User: What is the target, and where does the binder sit?

Target, a phasin domain-containing protein from Microvirga aerophila: MSPITKAREAVRQAGEQYGRRAAEIGSSLSEATVPQDTNHAHIRVVLQHIDKQAEKLIGKGMAAELVQLWTAAATQAATERMHELFPLIKASKRSVN

Starting minibinder: SRERAAKIIKRFLSKGWSREEIEEFLRRLYPNSPLADILVEAIVAYRSVRNPREKKSLAALAWLNLEELIEERERRRRRRR

Predicted structure:
Amino acid sequence: MSPITKAREAVRQAGEQYGRRAAEIGSSLSEATVPQDTNHAHIRVVLQHIDKQAEKLIGKGMAAELVQLWTAAATQAATERMHELFPLIKASKRSVN
Amino acid sequence: SRERAAKIIKRFLSKGWSREEIEEFLRRLYPNSPLADILVEAIVAYRSVRNPREKKSLAALAWLNLEELIEERERRRRRRR
């Protein structure tokens, strides 16, 4: 297969940053509005947000194979970021008074 | 506003602005945002690809990323209030 084109790399990078950002926003909103922090609830909300954004890209005319690339990158980045954030959130909540 | 942002994006997607000029303009308009860097990369890629489907896809990407920048700025303003 040919190397990743410039278009594919730009899409991959955008998805990666979106997913990372979505995980950070989801964690912040959960802390502010809901006292319970469950890993499954956070992951599902973030992944639903990514899927909604992917549908917007389809609606704006993005090619299906590039939307799939964007979504895969966003999902992976969001999952990785949430794993980084969850230990920090747990440690903060367990802090001794 | 969104209308002003849309005119800016169409101008960026055409030609006449260097990468550095786009970076400077977006950094001034949306300071301290990593999403601005992603928008720059989408615009640069749009300019360098020739395939019409790829160009349309990158234009869609640029538009959505700008919408996210606008949303991010609104969230920051609401937190100050």

Expert: The target offers a largely helical site, including A7, V11 and A14 and a loop from G61 to A63. The binder's third and fourth helices lie against it. All structures and binding effects here are computed, not measured, and may be mistaken. Each design mutates the template, the best binder so far.

User: What do L58E and E72W do?

Expert: Predicted binding is greatly reduced, with no reliable pose. Binder L58 originally touches target A7, and E72 forms a salt bridge with target R21. Burying a charge or losing that bridge could be responsible.

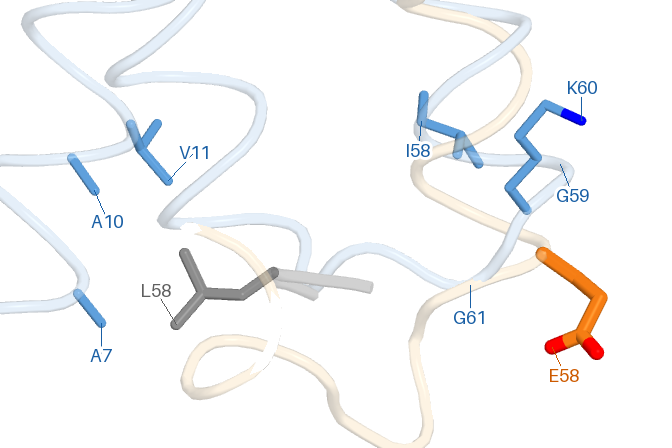
L58E is overlaid on the template pose near target A7 and V11, with the old side chain gray, the new orange and target residues blue. Each close-up shows one of several predicted models, with close polar atoms joined by dashes; the text follows the consensus of the predictions, so the two can differ.

User: And R53V with A60W?

Expert: Predicted binding is sharply reduced. In the template, binder R53 meets target A63 and binder A60 meets target K60. Tryptophan may be too bulky there, though the new placement is uncertain.

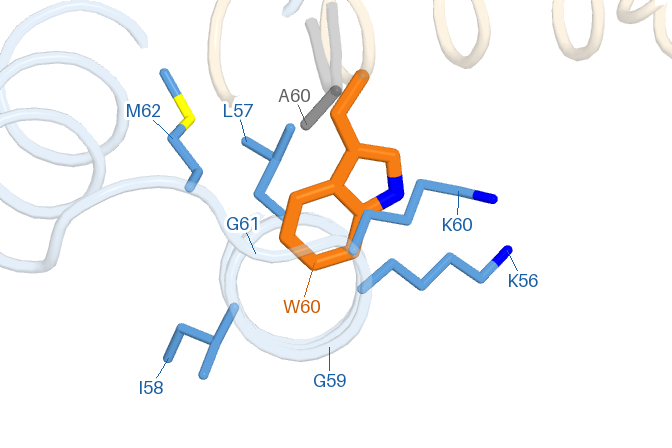
A60W is overlaid on the template pose near target K60 and M62.

User: What about I38Q and E54L?

Expert: Predicted binding is essentially unchanged, so neither is kept. Binder Q38 retains isoleucine's contacts with target Q13, A14 and Q17, adding a hydrogen bond to A14's backbone. Binder position 54 trades target A7 for I4.

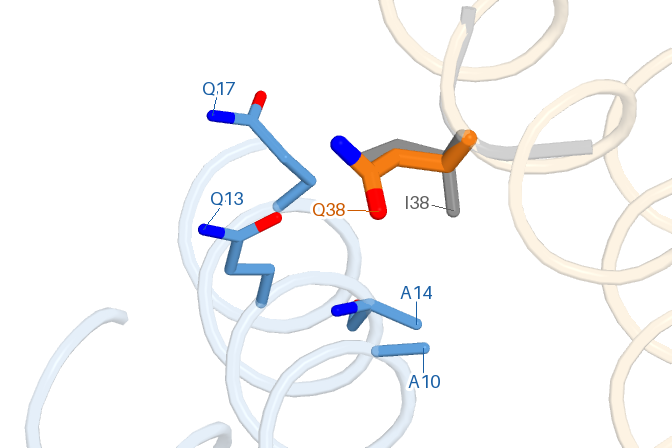
I38Q is shown beside target Q13, A14 and Q17.

User: How do V44M, N51D and L64A fare?

Expert: Predicted binding is improved, and all three enter the template. Binder L64 lay against target Q53, K56 and L57; alanine meets target K60 instead, while binder A60 gains target M62. Binder positions 44 and 51 make no lasting contact before or after. The smaller side chain may let the helix settle closer, though its effect is not isolated.

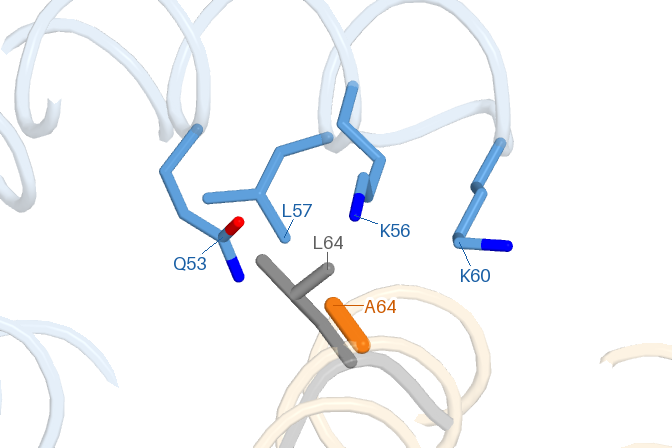
L64A is shown with target Q53, K56, L57 and K60.

User: What happens with L61N and E72I?

Expert: Predicted binding is strongly reduced, and no clear pose emerges. Binder L61 rests on target V11 and A14, a nonpolar patch that probably suits asparagine poorly. E72I also removes the charge that pairs with target R21.

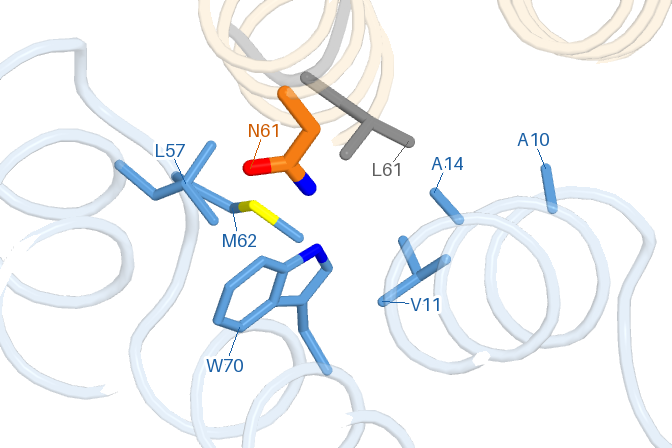
L61N is overlaid on the template pose near target V11 and A14.

User: And L61A with E72N?

Expert: Again predicted binding is greatly reduced, without a dependable pose. Alanine may be too short to replace leucine against target V11 and A14, and asparagine cannot preserve the salt bridge to target R21.

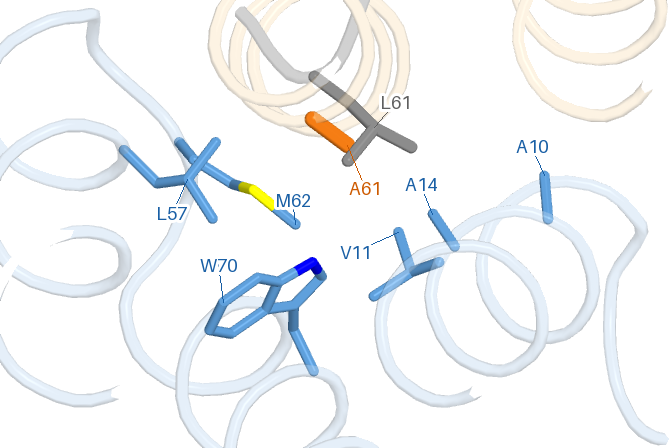
L61A is overlaid on the template pose beside target V11 and A14.

User: What do I38Q and W63A give?

Expert: Predicted binding stays about level, and the template stands. Binder Q38 hydrogen-bonds to target A14's backbone and keeps Q17 but loses Q13. Alanine at binder position 63 still touches target K60, suggesting the large ring is dispensable.

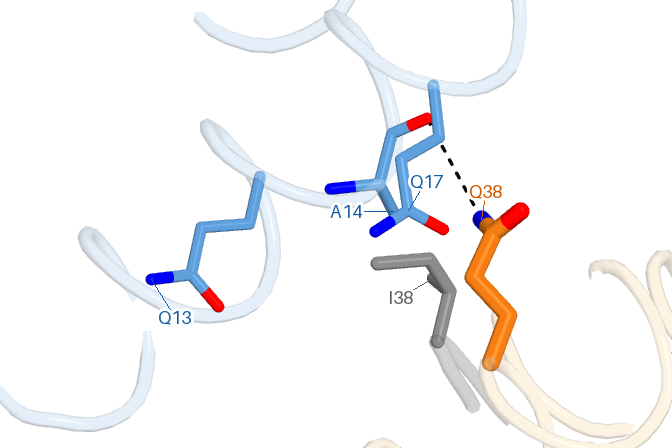
I38Q appears with target Q13, A14 and Q17.

User: How about E41K, R53A and K56F?

Expert: Predicted binding is much reduced, leaving the pose unresolved. In the template, binder E41 grazes target A10 and Q13, binder R53 has no stable partner, and binder K56 meets target G61. The charge reversal or a ring crowding the loop might be responsible.

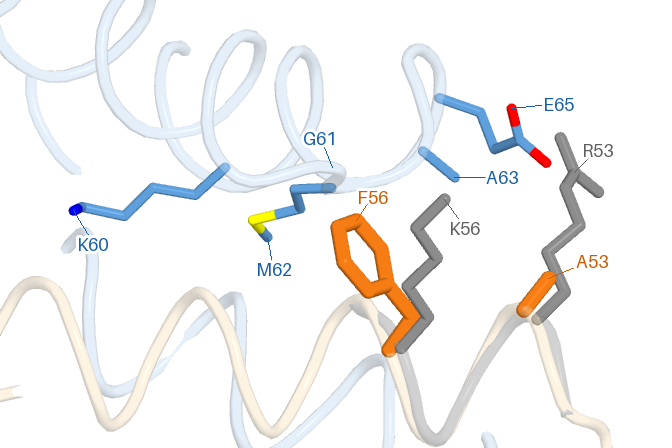
K56F and R53A are overlaid on the template pose near target G61 and A63.

User: What about E41F, A45S and A60P?

Expert: They greatly reduce predicted binding and give no trustworthy pose. Binder E41 and A45 only skim the target around A10, whereas binder A60 sits against target K60 and M62. Proline may distort the fourth helix, although the other mutations could contribute.

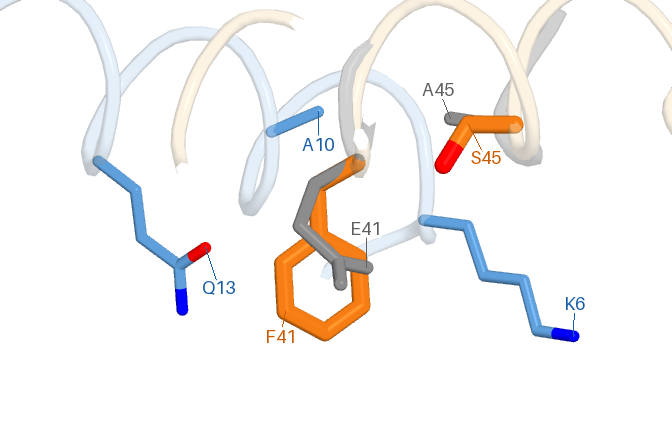
E41F and A45S are overlaid on the template pose near target K6, A10 and Q13.

User: And L35A, E41F and L61T?

Expert: Predicted binding is sharply reduced, with placement uncertain. Binder L35 and E41 touch the target only lightly. Threonine, shorter and more polar than leucine, plausibly covers target V11 and A14 less well.

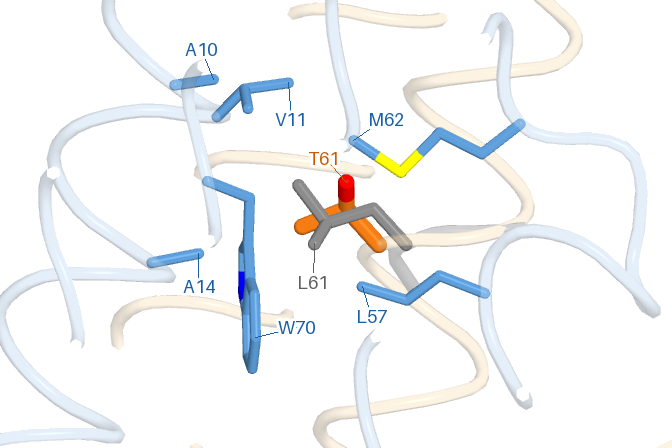
L61T is overlaid on the template pose by target V11 and A14.

User: What follows from A45M, A64L and E68I?

Expert: Predicted binding is heavily reduced, and no convincing pose remains. Binder A45 brushes target K6 and A10, binder A64 meets target K60, and binder E68 rests on target Y18. Enlarging both alanines may crowd the interface, while isoleucine removes a polar group.

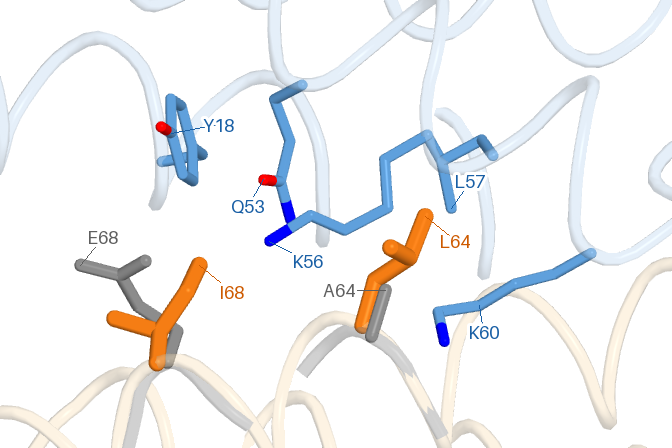
A64L and E68I are overlaid on the template pose near target Y18, Q53 and K60.

User: How do L61F and E67D compare?

Expert: Predicted binding is reduced. Phenylalanine keeps target V11 and A14 and adds A10 and M62, but contacts elsewhere rearrange, with binder I38 losing target Q17. Binder E67 bridges to target K56 and K60, whereas the shorter aspartate reaches only K60. Either change could outweigh the added packing.

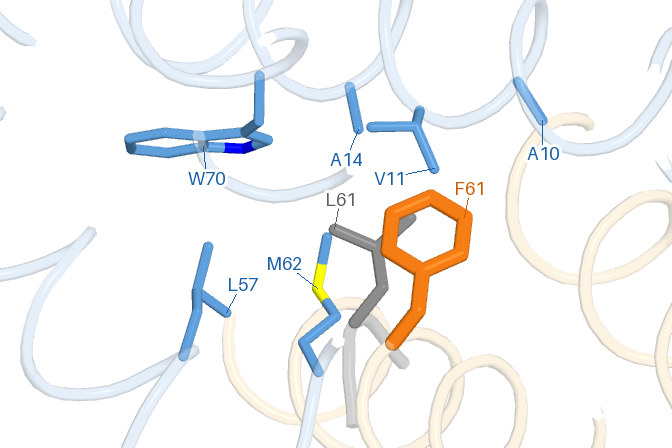
L61F is shown among target A10, V11, A14 and M62.

User: What do N32P and R53E do?

Expert: Predicted binding is improved, making this the template. Binder E53 touches target A63, where arginine had no steady contact, although binder E67 loses its bridge to target K56. Binder position 32 stays off the interface. Proline might stiffen that loop, so either mutation could be helping.

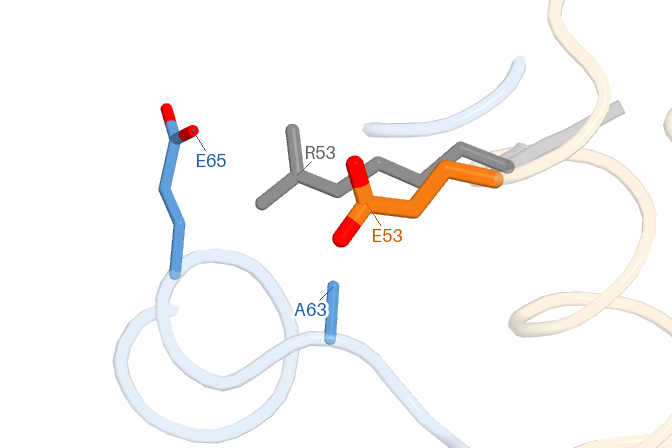
R53E is shown near target A63 and E65.

User: And L35D, I38S and R75E?

Expert: Predicted binding is greatly reduced, and the pose shifts. Binder position 38 loses target Q13, A14 and Q17, and position 35 loses its faint touch on target R21. Binder position 75 has no steady partner either way. Losing nonpolar bulk probably loosens the third helix's grip.

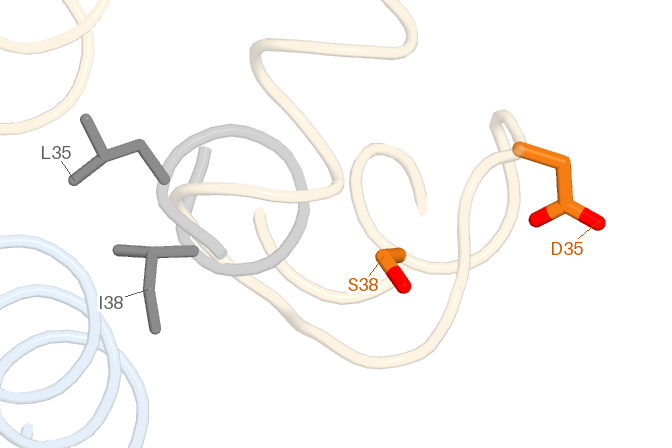
I38S and L35D are shown with the old binder laid onto the new pose, with no target residue close enough to draw.

User: What about R11E and E54V?

Expert: The pair improves predicted binding and joins the template. Binder E54 touched target I4 and A7; valine keeps just I4, a suitably nonpolar partner. Binder P34, A45 and S48 gain target Q17, A7 and P3, respectively. Binder position 11 remains out of contact, though an indirect contribution is possible.

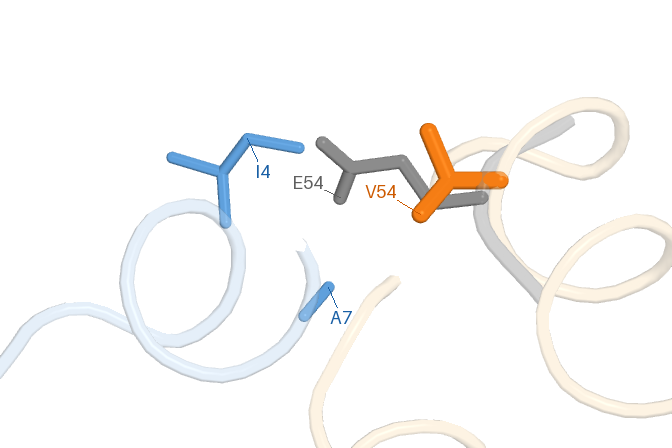
E54V is shown beside target I4 and A7.

User: How do K56T and L58V fare?

Expert: Predicted binding is effectively unchanged, and neither is retained. Binder position 56 still meets target G61, and position 58 still meets target A7, so shorter side chains appear adequate.

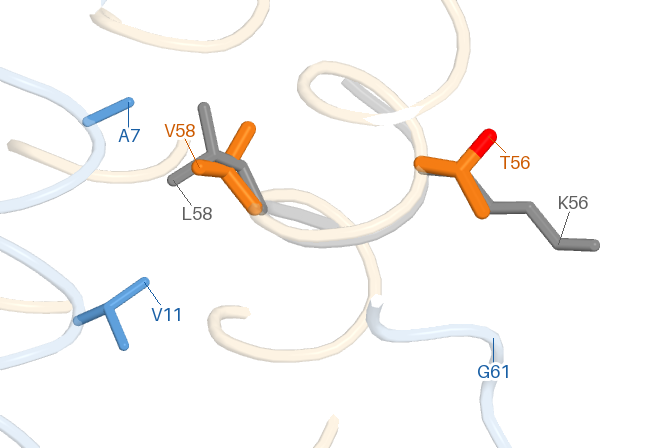
L58V and K56T are shown with target A7, V11 and G61.

User: Which design is best overall?

Expert: The one carrying R11E, N32P, V44M, N51D, R53E, E54V and L64A. Its predicted binding is greatly improved over the start, with a confidently modelled interface.

Final sequence: SRERAAKIIKEFLSKGWSREEIEEFLRRLYPPSPLADILVEAIMAYRSVRDPEVKKSLAALAWANLEELIEERERRRRRRR

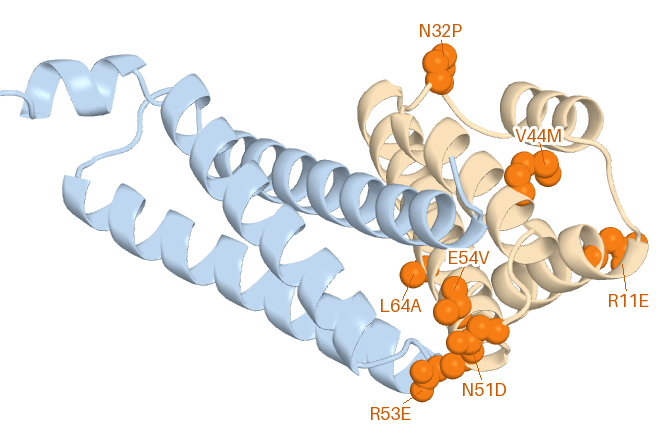
The whole final complex shows the target in pale blue, the binder in pale orange and the mutated side chains as orange spheres.

User: What does this target want from a binder?

Expert: The predictions favor a nonpolar core of moderately sized side chains: binder L61 against target A10, V11, A14 and M62, and binder I38 against target Q13, A14 and Q17, where glutamine is also tolerated. Valine at binder position 54 suits target I4, and leucine or valine at 58 suits target A7. Alanines at binder positions 45, 60 and 64 appear to allow a close approach.

Polar contacts surround that core. In the final model, binder S57 hydrogen-bonds to target A63's backbone, binder E67 pairs with target K56 and K60, and binder E68 rests on target Y18 while hydrogen-bonding to target Q53.

Because the mutations come in groups, individual lessons remain inferences. Still, the predictions disfavor designs that replace binder L61, put charge at 58 or serine at 38, enlarge those alanines, or place proline within the fourth helix.